Target, an aminoglycoside phosphotransferase domain-containing protein from Agaricus bisporus: MSLSDLVHIANQLSSILTQMSSIKSRFICSVKNQALRNFFYPPSFEPKHPFSNSFFHRLPRNDAIHFVHGDLVPPNIMVEDSTITGIIDWASGGFYPSHWEYCRMWQYTSGNWVYILERVFPGRPRRMEIEAHRKLISMLANNF

Starting design, a 67-residue minibinder: MTAEEKRRLLEAVEANIDTPEGKRLLIVLLNIMIANGPEFTREEREAINAVARRVVRAHKLRTLSEL

This is the structural model for those sequences.
């Protein structure tokens, strides 16, 4: 892909993210993720949650909650030439803090994708938040 | 969209997996998902994902990971 193709994809992706972020909620809504809901909204009578250590304090706590895809990475982005024609695999979709989509997208590390993300999200990657998110998802997936 | 309208659209895609009409209808459905995602239940999203993968395979559609 040319650099102009990557820029074109980045601009389209920015537009899609803006459209989805306009759909707001006051609460995180994930039908299947009780452990994640307990992380953000712990019951007051529960023992201290195992994810309450200082590492997970790096995750933003007051981000706006909006609609996200939840797995917005290259294998789920359909393209024809440099045109995004569709986004597939919406199973992880829901209402999450705004950092949720950002952190998931940065988990995929191909060179073209990194170039796109650097244009979509100006500034240095928020590495501590990205790693905290990766660990949280790994721990939730293994939560038994 | 009502649950019935979503079901009919998905059935139309599924009946046309191998044809240009199925590809066109899938693209329409996926764009509705971007604009109106919260109107889709988890079960509806999973059904759409399954049909989408069949269309992608049938038409050898490319994703960004393949470029």
């Amino acid at each position: 892909m040319s650099l102009s193709d990557l820029v074109h994809i980045a601009n389209q992706l920015s537009s899609i993210l803006t459209q989805m972020s306009s759909i707001k909620s006051r609460f995180i809504c994930s039908v299947k993720n009780q452990a994640l809901r307990n992380f953000f909204y712990p019951p007051s009578f529960e023992p201290k949650h195992p994810f309450s250590n200082s590492f997970f304090h790096r995750l933003p706590r007051n981000d706006a909650i909006h609609f996200v895809h939840g797995d917005l990475v290259p294998p789920n982005i359909m393209v024809e030439d440099s045109t995004i024609t569709g986004i597939i695999d919406w199973a992880s979709g829901g209402f999450y803090p705004s950092h949720w989509e950002y952190c998931r997208m940065w988990q995929y590390t191909s060179g073209n994708w990194v170039y796109i993300l650097e244009r979509v999200f100006p500034g240095r990657p928020r590495r501590m938040e990205i790693e905290a998110h990766r660990k949280l998802i790994s721990m939730l997936a293994n939560n038994f | 969209m009502t649950a019935e309208e979503k079901r009919r659209l998905l059935e139309a895609v599924e009946a046309n997996i191998d044809t240009p009409e199925g590809k066109r209808l899938l693209i329409v459905l996926l764009n509705i998902m971007i604009a109106n995602g919260p109107e889709f239940t988890r079960e509806e999203r999973e059904a759409i994902n399954a049909v989408a993968r069949r269309v992608v395979r049938a038409h050898k559609l490319r994703t960004l990971s393949e470029l």

The site runs from a hydrophobic patch around the target's Ile87 and Trp90 to the stretch between its Pro74 and Val79. The binder's second helix lays Leu30, Met33 and Ile34 on the patch, and Pro38, in the following loop, meets the target's Ile23, Phe67 and Phe95. The third helix makes polar contacts around the target's Asp89, while the C-terminal tail pairs with the Pro74 to Val79 backbone and sets Leu64 among nonpolar side chains. All structures and binding effects described here are computed, not measured.

The first variant combines R42S, R53Y and L64P, and predicted affinity decreases sharply. No reliable pose emerges, so the explanation rests on the starting structure. There, the binder's Leu64 hydrogen-bonds through its backbone to the target's Pro74 and Ile77, and proline has no amide hydrogen to donate. The other substitutions remove Arg53's salt bridge to target Asp89 and Arg42's hydrogen bond to target Ala91.

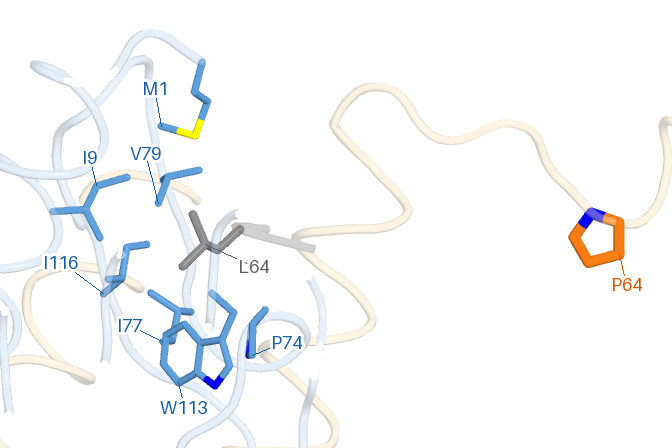
L64P laid onto the earlier pose near Pro74, Ile77 and Trp113, with the old side chain gray, the new one orange and target residues blue. Throughout, dashed lines are the polar contacts of just the one model drawn; the text goes by what most predictions agree on, which may be fewer bonds.

With I27R, M33K and T63P, the design is expected to be a much weaker binder. Arg27 gains a hydrogen bond to the target's Ile84 backbone, Pro63 reaches target Met78, and Lys33 still lies against target Trp90. However, the binder's Leu30, Ile34 and Pro38 each lose a hydrophobic partner, suggesting that the helix and its loop sit less snugly.

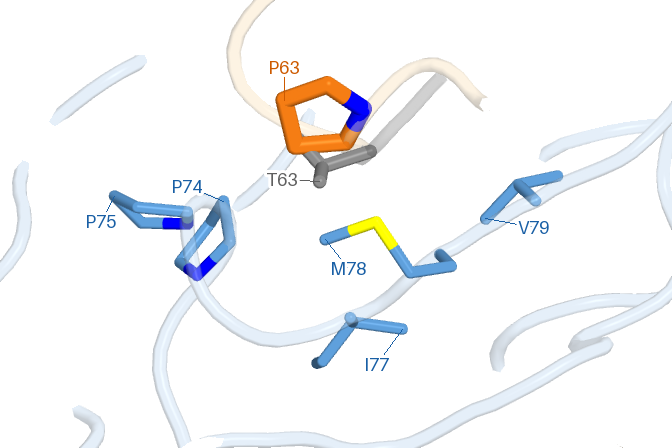
T63P beside the target's Pro75, Ile77 and Met78.

Pairing A35F with L67K decreases predicted affinity. Phe35 rests on the target's Gln19, but Lys67 gives up leucine's packing against target Val79 and only grazes Met1. The binder's Ser65 also loses its backbone hydrogen bond to target Pro74, so a charged terminal residue may loosen the tail.

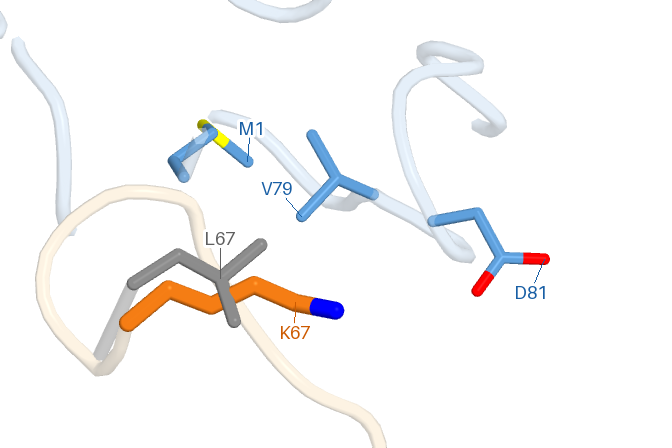
L67K near the target's Met1, Val79 and Asp81.

R42G and L64I come next, and predicted affinity increases. Gly42 forfeits the hydrogen bond to target Ala91 but removes a positive charge near target Lys32. Ile64 keeps the backbone pairing and the packing on the target's Pro74, Ile77, Val79 and Trp113, though it no longer reaches Ile9 or Ile116. Relief of repulsion could contribute, as could a beta-branched residue that suits an extended backbone, but neither substitution is tested alone. This variant becomes the current lead.

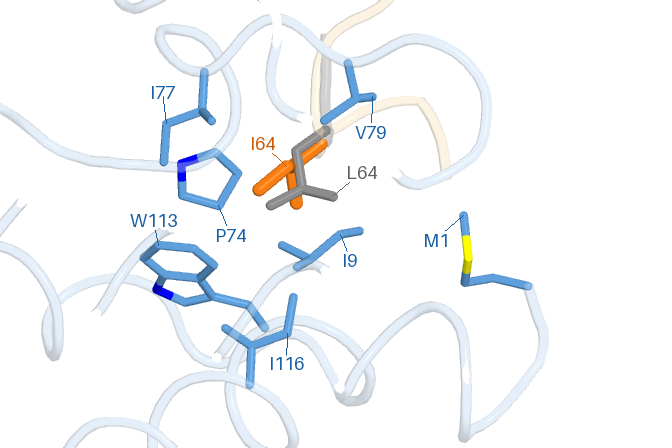
L64I among the target's Pro74, Ile77, Val79 and Trp113.

A variant carrying R53K, L61Q and S65P is expected to be a weaker binder than the current lead. Gln61 adds a hydrogen bond to the target's Val79 backbone, yet Lys53 does not hold the salt bridge to target Asp89, and Pro65 leaves target Pro74. The binder's Ile64 also slips off target Val79, perhaps because the adjacent proline constrains the tail.

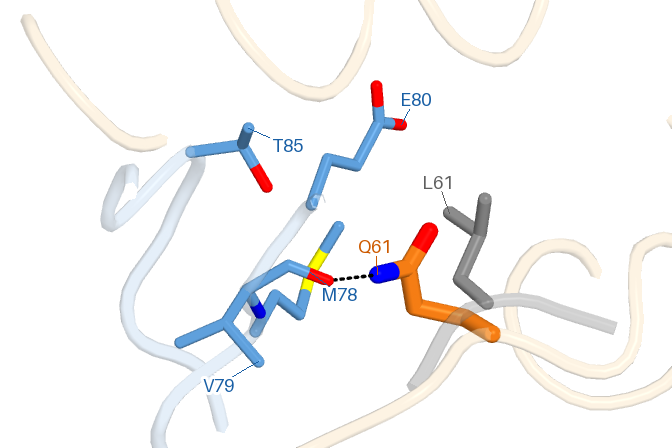
L61Q beside the target's Met78, Val79 and Glu80.

Predicted affinity falls steeply with L30I and P38L, and the complex cannot be modelled with confidence. In the current lead, Leu30 lies across the target's Gly86, Ile87 and Ile88, while Pro38 meets its Ile23, Phe67 and Phe95. Both replacements remain hydrophobic, which points to shape or backbone preference as the difficulty.

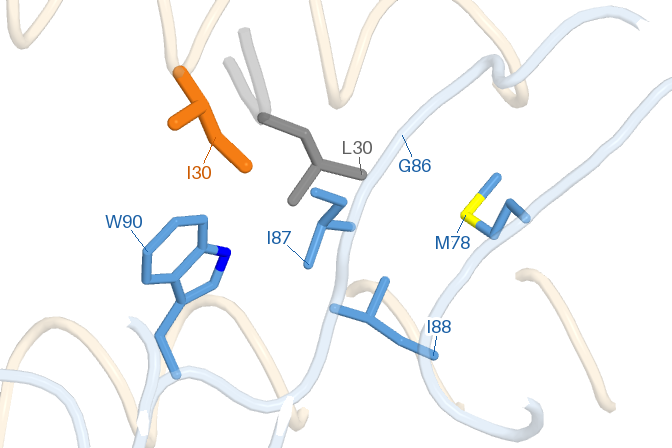
L30I laid onto the earlier pose, near the target's Gly86, Ile87 and Ile88.

The combination of L30F, G37Q and R62Q is expected to bind far more weakly, and it too lacks a dependable pose. A phenyl ring may not fit where Leu30 lies close to the target backbone, and replacing Gly37 could strain the binder's loop. Arg62 bonds to target Val79 through its main chain, which glutamine could in principle still do.

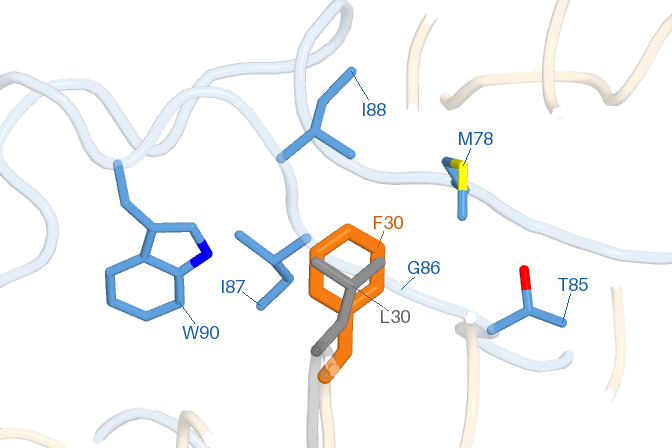
L30F near the target's Gly86, Ile88 and Trp90.

A35K with P38Q lowers predicted affinity. Lys35, like the alanine before it, only brushes the target's Gln19 and Ile23. Gln38 stays on the target's Ile23 and Phe95 but loses Phe67, and a polar amide is plausibly a poor match for that nonpolar cluster.

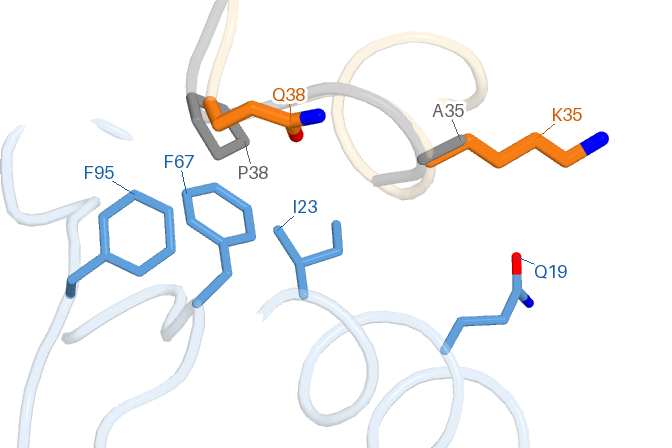
P38Q and A35K with the target's Gln19, Ile23, Phe67 and Phe95.

Introducing M33Y, R53K and S65I brings a large decrease in predicted affinity. With no trustworthy pose, the cause remains open. Tyrosine replaces a flexible methionine against target Trp90, isoleucine adds bulk beside target Pro74, and lysine shortens the side chain that reaches target Asp89.

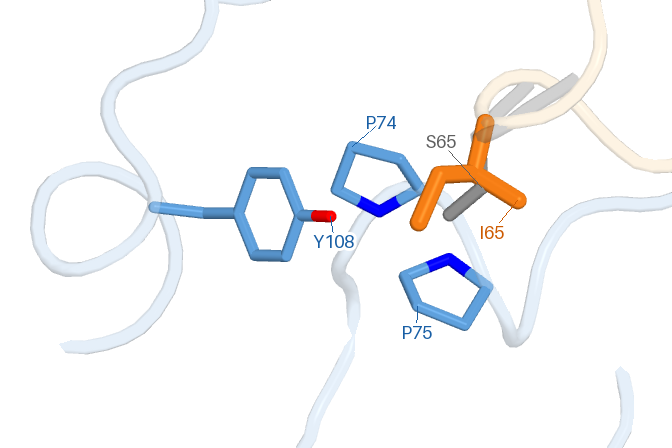
S65I near the target's Pro74, Pro75 and Tyr108.

I27Y, R45E and A52P together give what is expected to be a much weaker binder, with its placement unresolved. In the current lead, Ile27 rests on target Thr85, and Arg45 lies on target Trp90 while bonding to the Gly93 backbone. Glutamate cannot donate that hydrogen bond, and a proline at position 52 is likely to disrupt the third helix.

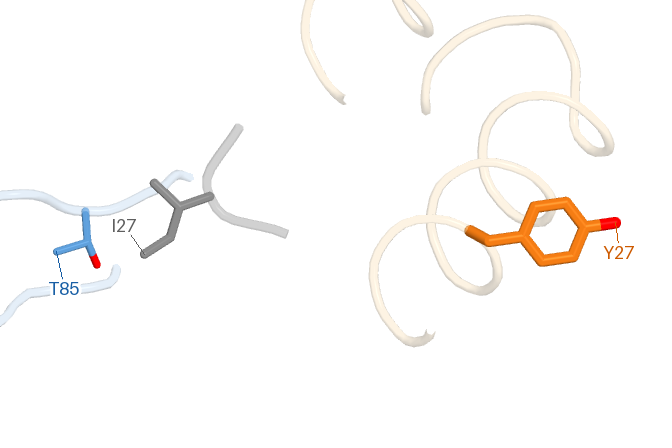
I27Y laid onto the earlier pose beside the target's Thr85.

For M33I, I34W and A35L, predicted affinity again drops a long way. Ile33 still touches target Trp90, and Leu35 remains peripheral. Trp34 keeps the target's Ile16, Ile87 and Trp90 and adds Ile84. These contacts do not explain the loss, though they show that reaching more of the target need not improve a design.

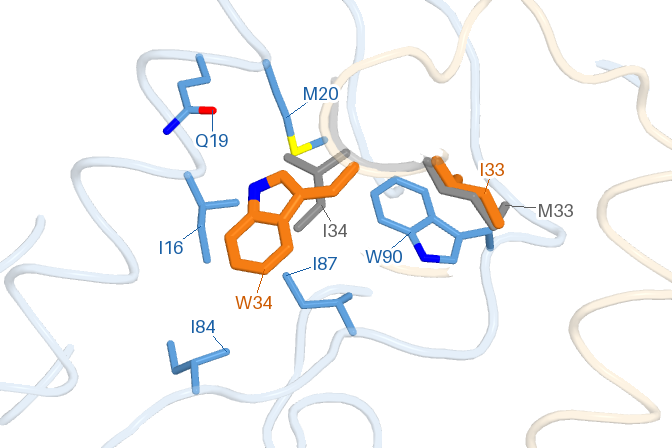
I34W and M33I with the target's Ile16, Ile84, Ile87 and Trp90.

The variant with M33R and I34L is expected to be a far weaker binder. Leu34 keeps target Trp90 but trades Ile16 and Ile87 for Met20, while Arg33 brings a charge against the same tryptophan. The binder's Ile27 also leaves target Thr85, suggesting that the helix shifts when this hydrophobic pair changes.

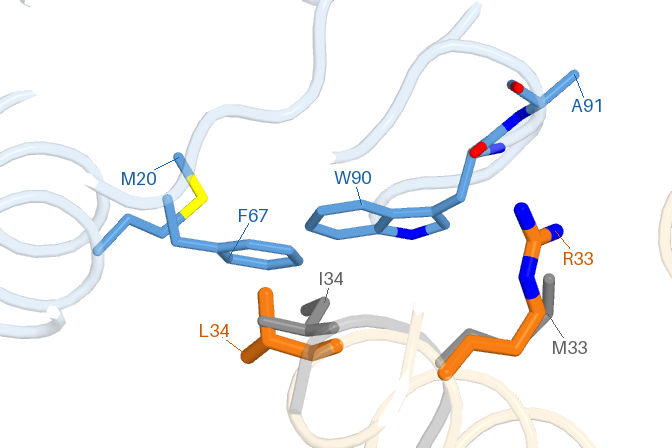
I34L and M33R near the target's Met20 and Trp90, with the old binder laid onto the new pose.

Combining I34W with I64Y decreases predicted affinity severely and yields no credible pose. Each substitution puts a large aromatic where isoleucine is surrounded by target side chains, position 34 by Ile16, Ile87 and Trp90, and position 64 by Pro74, Ile77, Val79 and Trp113. Crowding at either site is a reasonable inference.

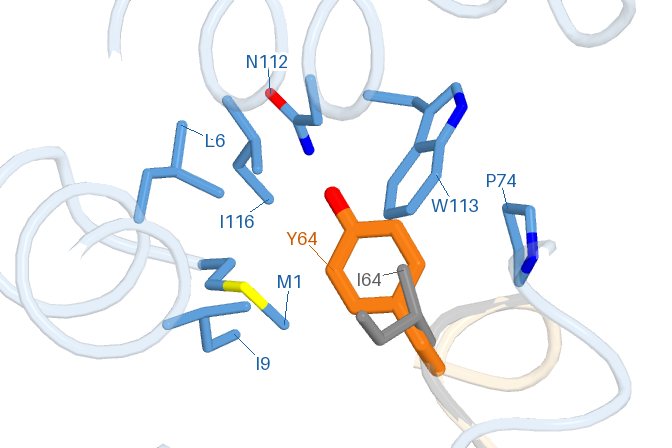
I64Y near the target's Ile9, Pro74, Trp113 and Ile116.

K23R and V56L leave predicted affinity essentially unchanged. Arg23 preserves the salt bridge to target Glu80, and Leu56 packs against target Met78, which valine scarcely reaches. The binder's Asn49 meanwhile loses its hydrogen bond to the target's Trp90 backbone. Neither substitution is carried forward.

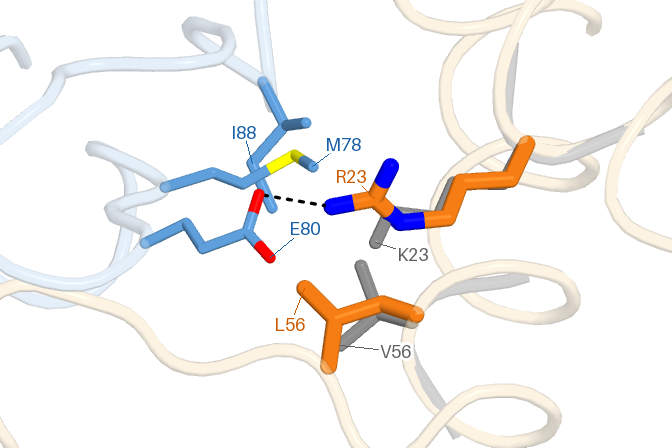
V56L and K23R with the target's Met78, Glu80 and Ile88.

With P38W, G42W and T63F, the design is expected to be a stronger binder. Trp38 covers the same target residues as proline, Ile23, Phe67 and Phe95, and Trp42 packs on target Ala91, where glycine makes no lasting contact. Phe63 extends threonine's contact with the target's Pro75 and Ile77 to Asn76, Met78 and Ile88, and the binder's Ser65 regains its backbone bond to target Pro74. The rings probably bury more nonpolar surface, although their separate contributions are unknown. All three substitutions join R42G's former partner, L64I, in the current lead.

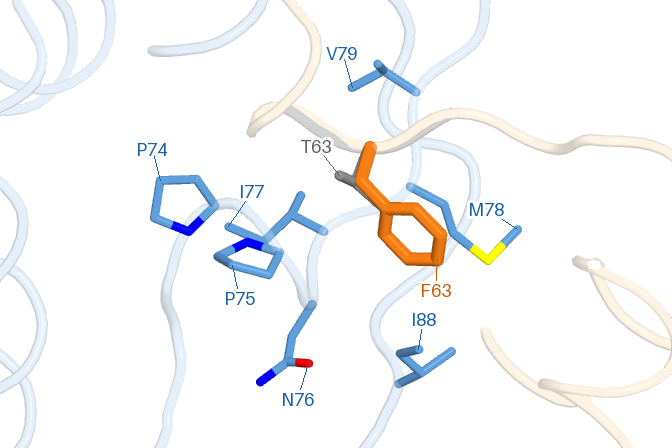
T63F against the target's Pro75, Asn76, Ile77, Met78 and Ile88.

Predicted affinity holds about level with E46T, N49Q and R53K, so the current lead stays. Thr46 removes a negative charge near target Asp89, Gln49 keeps asparagine's hydrogen bond to that residue's backbone, and Lys53 loses the salt bridge. The two electrostatic changes may cancel, or the bridge may matter little. Either way, R53K alone is a doubtful explanation for the earlier losses.

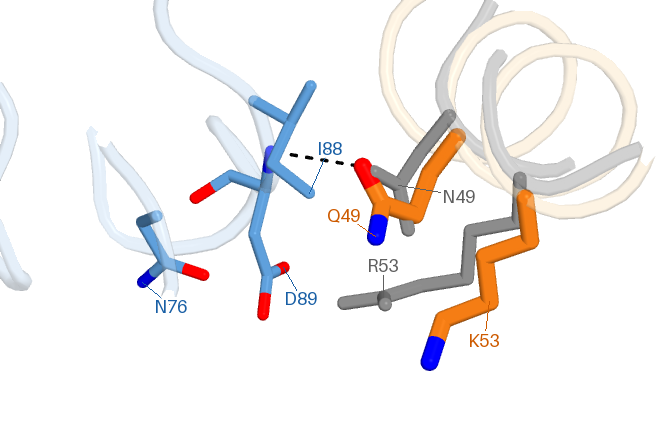
N49Q and R53K near the target's Asn76, Ile88 and Asp89.

L30M plus N49Y is expected to be a considerably weaker binder, and no pose can be trusted. In the current lead, Leu30 fits against the target's Met78, Gly86 and Ile88, and unbranched methionine may fill that space less well. Tyrosine also replaces the compact amide that bonds to target Asp89, so either substitution could be responsible.

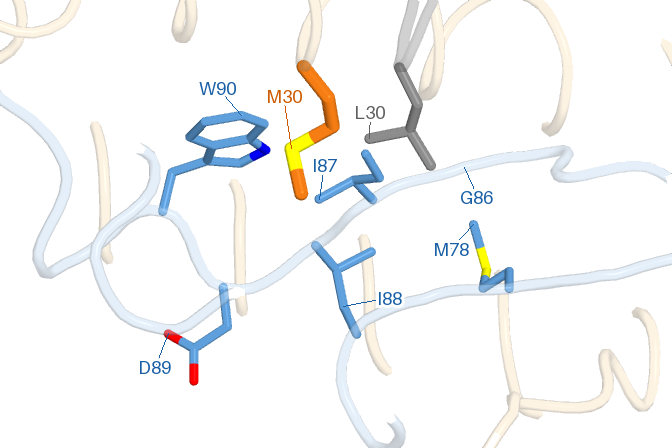
L30M near the target's Met78, Gly86 and Ile88.

A large fall in predicted affinity follows K23R, N31G and L67F, again without a reliable pose. Since K23R is tolerated alongside V56L, suspicion falls on the other two. Glycine removes Asn31's hydrogen bond to the target's Thr85 backbone and may destabilize the helix, while phenylalanine may fit less well than Leu67 against the target's Met1 and Val79.

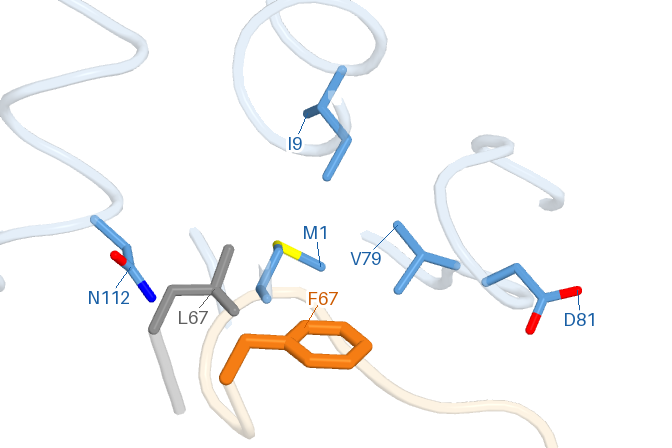
L67F near the target's Met1, Ile9 and Val79.

The best design overall differs from the start by P38W, R42W, T63F and L64I. It has a confidently modelled interface and is expected to be a stronger binder than the starting design.

Final design: MTAEEKRRLLEAVEANIDTPEGKRLLIVLLNIMIANGWEFTWEEREAINAVARRVVRAHKLRFISEL

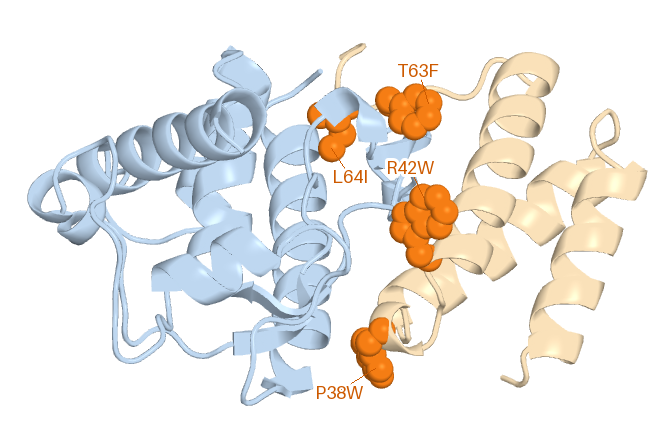
The final complex, with the target pale blue, the binder pale orange and side chains that differ from the start shown as orange spheres.

The predictions favor keeping the binder's Leu30, Met33 and Ile34 on the target's hydrophobic surface around Ile87, Ile88 and Trp90. Every variant that changes one of them is expected to bind much more weakly, even with conservative replacements, although each also carries other substitutions. The tail is the second anchor, with an extended backbone pairing to the target's Pro74, Ile77 and Val79, an aliphatic residue such as isoleucine at position 64, serine at 65 and leucine at 67.

Room for bulk appears on either side of the central patch. Tryptophans at binder positions 38 and 42 and phenylalanine at 63 are favored as a set, facing the target's Phe67 and Phe95, its Ala91, and its Pro75 to Met78 stretch, respectively. Among the polar positions, the models support retaining Asn31 and Arg45 for their bonds to the target backbone, with lysine or arginine at 23 opposite target Glu80 and an amide at 49 beside target Asp89. The salt bridge from Arg53 looks negotiable, at least when Glu46 is also replaced.

Changes to avoid, judging from the combinations in which they appear, are prolines in the third helix or the tail, aromatics at positions 30, 33, 34 and 64, and charged or polar side chains at the nonpolar contacts made by positions 33, 38 and 67.